Q: The target is flagellar protein FlgN from Nocardioides.

Target sequence: MHRVTEGVDVEGLSRVLWRERELLDALLYRVELEQLVLMSGSARWLARVSQDVEAVLTTLGETELLRAVVADEIGTAVGLAASPTLRALAERSDEPWATILAEHRDALLALTRTIAERADANRALIAAGHRATRATLLAATTGAAALADLQVQEAAYGSALGTSARVVRTSLGDFLR

Starting minibinder sequence: SKAELRRIEELIRVLEKELRELKREKRSVKRELKRAKGVDPKGEETKEKEEKLEDTKDYIEVLKAALRILRKKRRRVLR

Predicted structure:
């Protein structure tokens, strides 16, 4: 039984949630690749993987905005306040959608927990590498070519640190409550 | 209110950008499907591309519906 009359319904929400799961899988892959790159010490590959992480985060943010619009519309149709939780939407849905939405919630919770764990571990490695590179630069004991390489390395760690802060921040927590 | 209007307009702008990106993805998947059908019309790759095309079409329709909702809200606020 469908309660949305124009434009969006629970099936549409489910399609958006599948897209979010795909993007979170892509993010997790990139975060795990970032850990391998950090352990190898390659500034070149660190800069590249950090850019890939940022691109996924940008797309995920766009998808989260669509999800918010769709969730609000469905919630309004069934008498919920703005920014309804996925749990509340599932409770107001008929089968099979109540079960499908609950399965999405479980999968999204598992993905976000794993991503947060990996990101926290990477953040520590990034911060340590950044501090070490800056300490070497301040000592100013290396030749001009080595200095240029260290400046590139410092920029890669600095960028990765900024990107890692974005990974830890997620709007999904409130929705998944 | 002015703050509500700015929020709605930002959402519309972002979703319109996403719609353009997905329309490009749809065209790319159509080309890949055509090539896969030429190799093996009943193969696993063809089935995968057919499913991806259908999923992309369906997601585009959700985006369009959300944009219609937002444009109606914007018109109401402007009155």
């Amino acid at each position: 039984m469908h309660r949305v009359t124009e434009g969006v319904d629970v099936e549409g929400l489910s399609r958006v949630l599948w897209r979010e799961r795909e993007l979170l899988d892509a993010l997790l892959y990139r975060v795990e690749l970032e850990q391998l790159v950090l352990m190898s010490g390659s500034a070149r590959w660190l800069a590249r993987v950090s850019q890939d992480v940022e691109a996924v985060l940008t797309t995920l943010g766009e998808t989260e905005l669509l999800r918010a619009v769709v969730a609000d519309e469905i919630g309004t149709a069934v008498g919920l306040a703005a920014s309804p939780t996925l749990r509340a939407l599932a409770e107001r849905s008929d089968e099979p959608w109540a079960t499908i939405l609950a399965e999405h919630r479980d999968a999204l919770l598992a993905l976000t927990r794993t991503i947060a764990e990996r990101a926290d571990a990477n953040r520590a490695l990034i911060a340590a590498g950044h501090r070490a590179t800056r300490a070497t630069l301040l000592a100013a004991t290396t030749g001009a070519a080595a200095l240029a390489d260290l400046q590139v390395q410092e920029a890669a760690y600095g960028s990765a640190l900024g990107t890692s802060a974005r990974v830890v921040r997620t709007s999904l927590g409130d929705f998944l409550r | 209110s002015k703050a509500e209007l700015r929020r709605i307009e930002e959402l519309i702008r972002v979703l319109e950008k996403e719609l353009r990106e997905l329309k490009r993805e749809k065209r790319s998947v159509k080309r890949e499907l055509k090539r896969a059908k030429g190799v093996d019309p009943k193969g696993e790759e063809t089935k995968e591309k057919e499913e991806k095309l259908e999923d992309t079409k369906d997601y585009i329709e959700v985006l369009k519906a959300a944009l219609r909702i937002l444009r109606k809200k914007r018109r109401r606020v402007l009155r």

All structures and effects on binding here are computed by a model, not measured.

What happens with Val77→Lys in the binder?

A: The substitution is predicted to be tolerated, with no real change in binding. Position 77 lies near the end of the binder's second helix, where neither valine nor lysine keeps a steady hold on the target. Elsewhere, binder Tyr59 loses its contact with target Arg15, at no apparent cost. The starting sequence remains the best design so far.

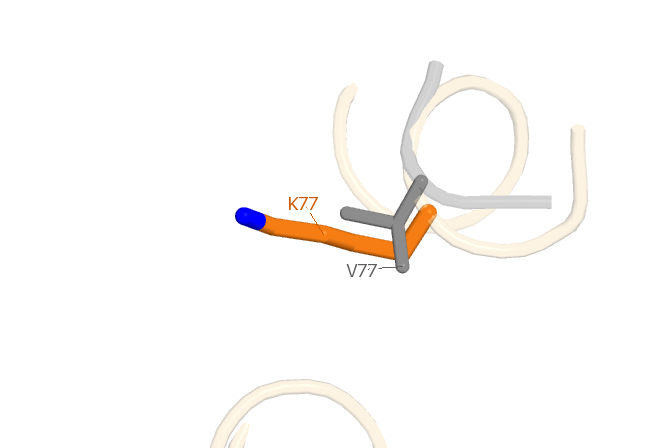
Val77→Lys, with no target residue near enough to draw; close-ups show the old side chain in gray, the new one in orange and target residues in blue. These views use one predicted model apiece and draw its polar contacts as dashes; only those that persist from model to model count as bonds in the text.

Q: What about Val62→Ser, in the same helix?

A: This candidate is a far poorer predicted binder and is set aside. Binder Val62 rests against target Gly12, whereas with serine the model cannot place the binder reliably. Glycine has no side chain, so it leaves a shallow hollow on a helix that a nonpolar group can cover. Serine is probably too small and polar for that job.

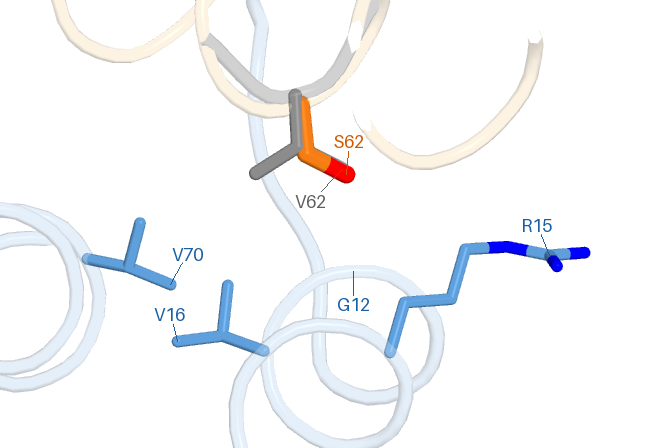
Val62→Ser laid onto the earlier design's pose, with target Gly12, Arg15, Val16 and Val70.

Q: And Arg68→Ala?

A: It is expected neither to help nor to hurt. Binder Arg68, also in the second helix, has no lasting contact with the target, and alanine makes none either. That suggests the interface does not depend on a long, positive side chain here. The best design so far keeps its arginine.

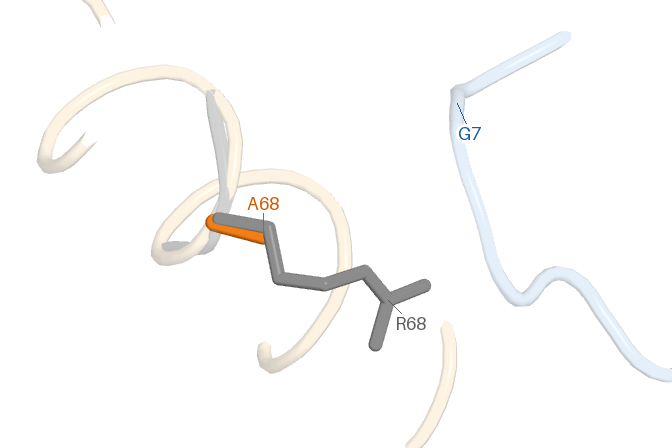
Arg68→Ala, shown with target Gly7.

Q: How does Leu11→Val, in the first helix, fare?

A: It is predicted to boost binding greatly, and this candidate becomes the best design so far. Binder Leu11 sits against target Leu65, while the shorter valine only grazes target Leu65 and Val69. Leucine may fit awkwardly in this spot, but the contacts alone do not explain so large a gain.

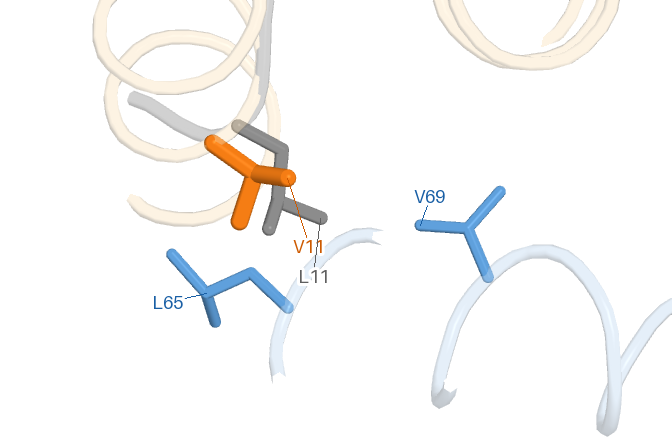
Leu11→Val beside target Leu65 and Val69.

Q: With Val11 carried forward, what does Tyr59→Ile do?

A: The substitution is predicted to be severely damaging, so tyrosine stays. From the second helix, binder Tyr59 reaches target Arg15, Val16, Arg19 and Leu66, and isoleucine retains only Val16. A broad aromatic ring can lie against both arginine side chains and nonpolar groups. Isoleucine is hydrophobic, but it seems to lack the reach and flat shape to span this patch.

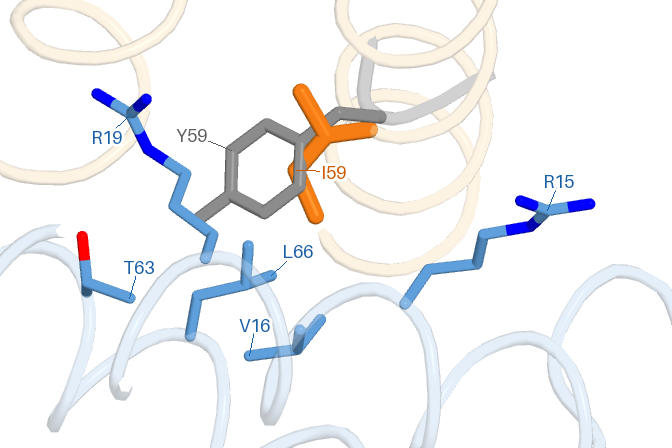
Tyr59→Ile among target Arg15, Val16, Arg19 and Leu66.

Q: What comes of Asp55→Trp?

A: This one is expected to help, and it joins Val11 in the best design so far. Binder Asp55, a helical turn from Tyr59, has no steady partner on the target, but tryptophan lies against target Arg19. Its large ring plausibly offers a good surface for arginine's flat, positively charged end. A salt bridge from binder Lys72 to target Glu6, seen in the starting design, also returns and may contribute.

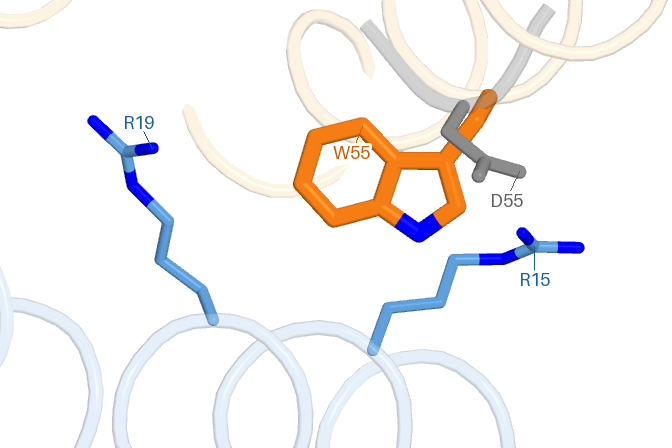
Asp55→Trp with target Arg15 and Arg19.

Q: Does Ile69→Leu change anything?

A: Predicted binding is about the same, and the substitution is not kept. In the second helix, binder Ile69 touches target Val8 and Glu73, while leucine meets only Glu73. Binder Ala66 also loses a contact with target Val69. The two side chains are alike in size and hydrophobicity, which may be why the altered packing matters little.

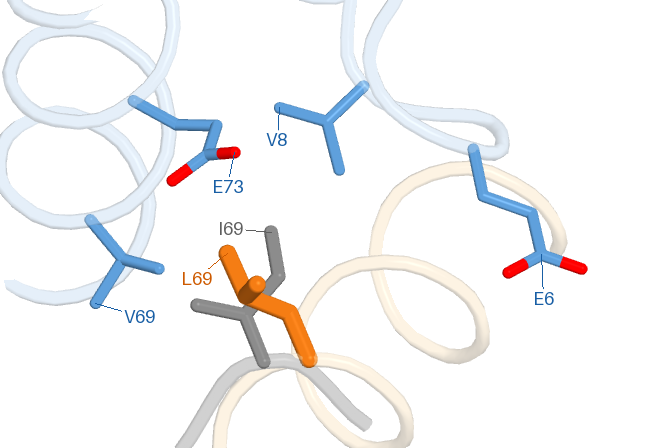
Ile69→Leu near target Glu6, Val8, Val69 and Glu73.

Q: Back at binder position 62, what about Val62→Leu?

A: Leucine is predicted to be tolerated, without a clear advantage, so valine stays. It preserves valine's contact with target Gly12 and extends to target Val8 and Val70. Elsewhere, binder Ile69 picks up target Thr5, and the bridge between binder Lys72 and target Glu6 is lost. The site appears to accept a larger aliphatic side chain, though added contacts need not mean stronger predicted binding.

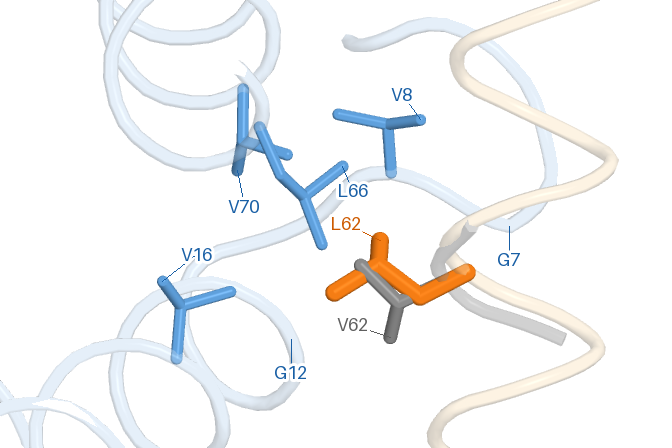
Val62→Leu with target residues including Val8, Gly12 and Val70.

Q: How does the candidate with Glu18→Asp compare?

A: It is a much poorer predicted binder than the best design so far and is dropped. Binder Glu18, in the first helix, lies against target Glu62 despite their like charges. With aspartate, no dependable bound arrangement emerges. The charge is unchanged and the side chain is one carbon shorter, so lost reach or aspartate's weaker tendency to form a helix could be responsible.

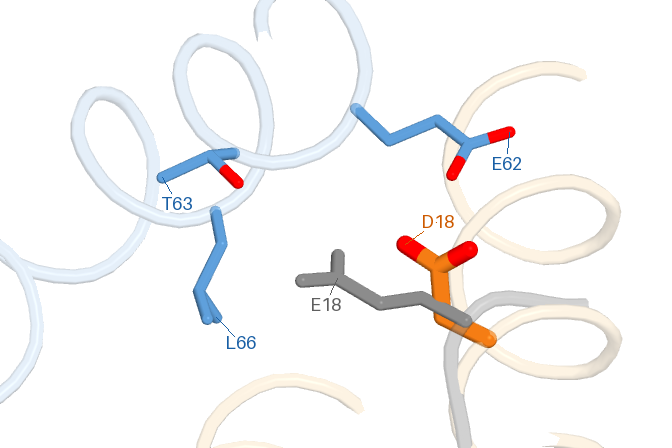
Glu18→Asp beside target Glu62, Thr63 and Leu66.

Q: What is the prediction for Ala66→Val?

A: It is expected to hurt, and alanine is retained. Binder Ala66, in the second helix, nestles against target Val69, and valine touches target Leu66 as well. A salt bridge forms from binder Lys73 to target Glu73, but binder Val62 leaves target Gly12 and binder Lys72 parts from target Glu6. The branched side chain may wedge this helix away from its neighboring contacts.

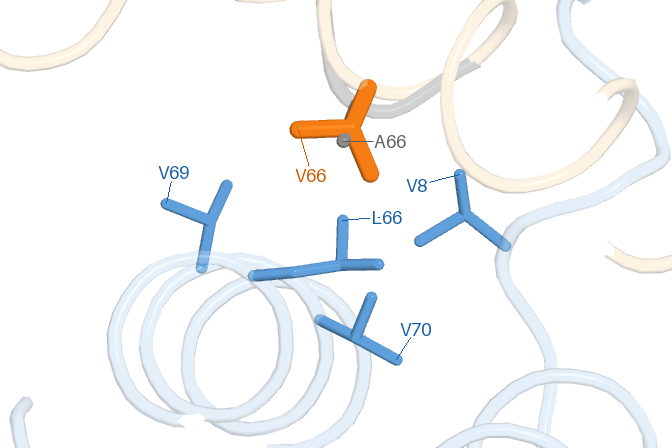
Ala66→Val among target Val8, Leu66, Val69 and Val70.

Q: And Val62→His?

A: Histidine is predicted to diminish binding sharply and is not adopted. Where binder Val62 covers target Gly12, the histidine candidate has no trustworthy placement from which to read contacts. Taken with serine and leucine, this suggests that the site needs an aliphatic side chain, since both a smaller and a larger polar residue fare badly.

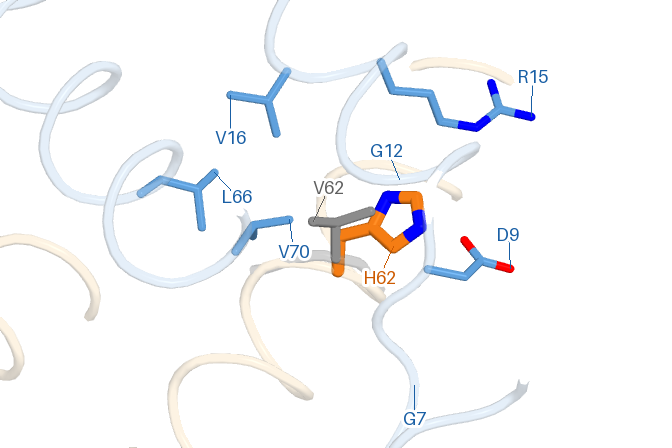
Val62→His laid onto the earlier design's pose, with target residues including Gly12, Arg15, Val16 and Val70.

Q: What does Tyr59→Gln do?

A: It is predicted to be highly damaging, leaving the best design so far unchanged. Binder Tyr59 spans target Arg15, Val16, Arg19 and Leu66, but with glutamine the model settles on no convincing complex. Glutamine can form hydrogen bonds and isoleucine is hydrophobic, yet neither replaces tyrosine. The aromatic ring is the likeliest missing ingredient.

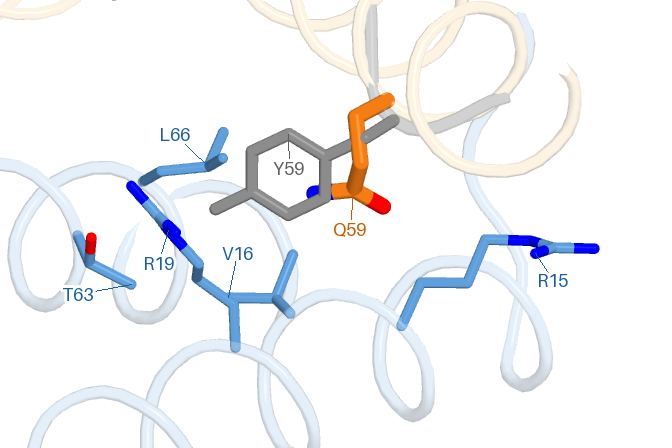
Tyr59→Gln laid onto the earlier design's pose, with target Arg15, Val16, Arg19 and Leu66.

Q: How about Leu15→Val, in the first helix?

A: Predicted binding falls steeply, so leucine stays. Binder Leu15 presses against target Leu66, and with valine the binder's position becomes uncertain. Valine may be too short to reach this hydrophobic patch. The same exchange is favored one turn away at position 11, which shows how much a substitution depends on its surroundings.

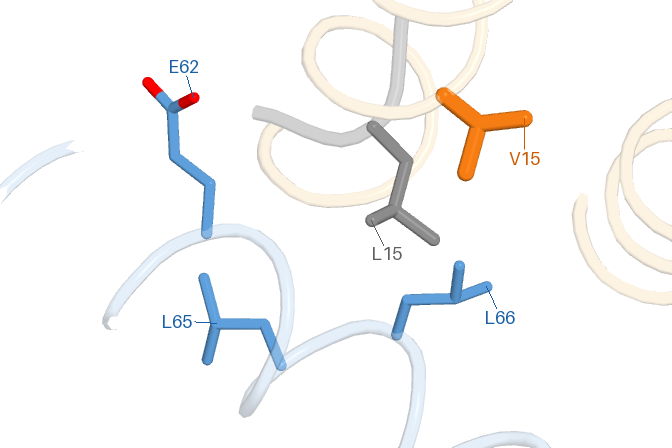
Leu15→Val near target Glu62, Leu65 and Leu66.

Q: What happens when Glu18→Lys reverses that residue's charge?

A: The reversal is predicted to be tolerated, though it is not carried forward. Binder Glu18's contact with target Glu62 gives way to a lysine near target Arg19, so each version has a like-charged neighbor. Binder Ile69 also gains a contact with target Val69. Since lysine is accepted and aspartate is not, length or helix preference probably matters more here than charge.

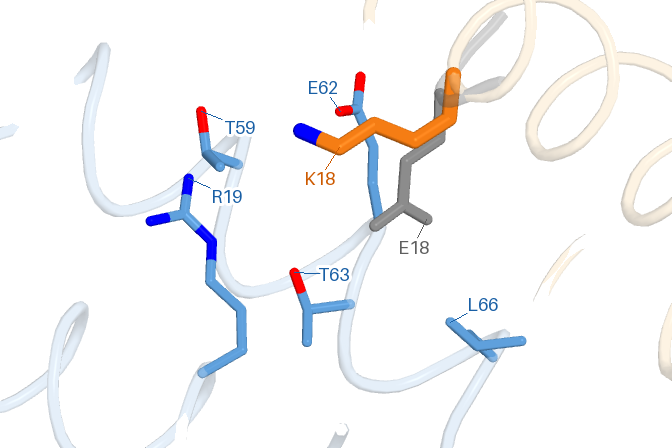
Glu18→Lys with target residues including Arg19, Glu62 and Thr63.

Q: What about Leu70→Phe?

A: This substitution is expected to hurt badly and is left out. Binder Leu70, in the second helix, leans on target Val69, while the phenylalanine candidate cannot be positioned with any certainty. Both residues are hydrophobic, so shape is the likely difficulty: a rigid ring may not fit where leucine does.

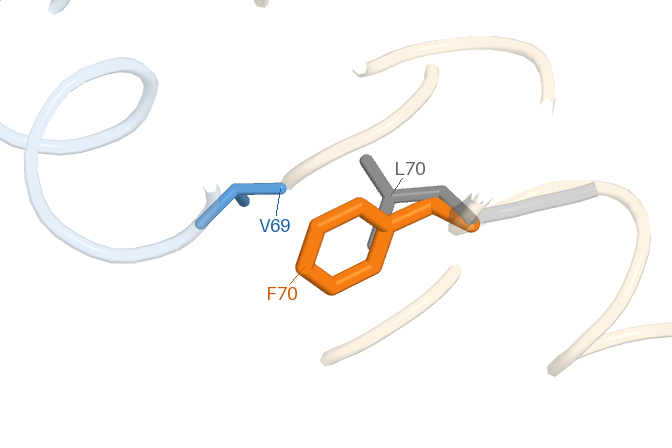
Leu70→Phe laid onto the earlier design's pose, beside target Val69.

Q: And Val11→Lys?

A: Lysine is predicted to be advantageous, making this candidate the best design so far. Binder Val11 rests on target Leu65 in the preceding design, and lysine does too, presumably through the nonpolar stretch of its side chain. No new salt bridge appears, and the contacts do not explain the gain. Nor does size alone, because short valine and long lysine both outrank leucine here.

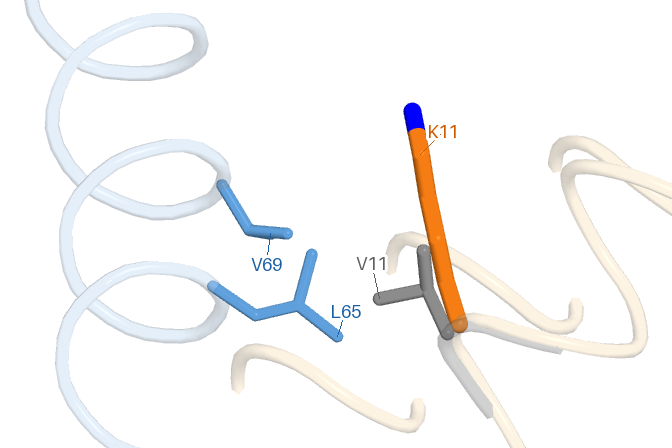
Val11→Lys beside target Leu65 and Val69.

Q: Which design comes out best overall?

A: The one carrying Leu11→Lys and Asp55→Trp relative to the start. It is a far better predicted binder than the starting design, and its interface is modelled with confidence.

Final sequence: SKAELRRIEEKIRVLEKELRELKREKRSVKRELKRAKGVDPKGEETKEKEEKLEWTKDYIEVLKAALRILRKKRRRVLR

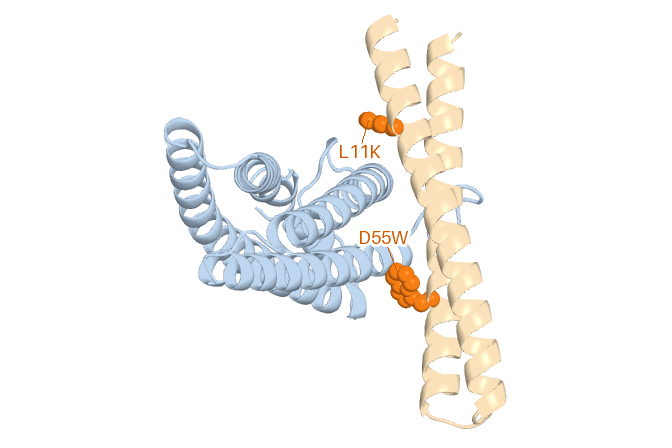
The whole final complex, with the target in pale blue, the binder in pale orange and the side chains that differ from the start as orange spheres.

Q: What does this target want from a binder?

A: The predictions favor aromatic rings against the target's arginine-bearing helix, with binder Tyr59 across target Arg15, Val16, Arg19 and neighboring Leu66, and binder Trp55 on Arg19. They also favor well-fitted aliphatic residues: valine or leucine at binder position 62 over target Gly12, binder Leu15 on target Leu65 and Leu66, and binder Ala66 and Leu70 on target Val69. At binder position 11, lysine ranks highest of the residues tried, and position 18 appears to need a long side chain of either charge.

Around these, the modelled salt bridges join binder Lys17, Glu25 and Asp58 to target Glu62, Arg19 and Arg15 respectively, though no candidate tests them. Binder positions 68, 69 and 77 accept the substitutions tried. The predictions argue against removing the ring at 59, putting a polar residue at 62, shortening 15 or 18, and adding bulk at 66 or 70.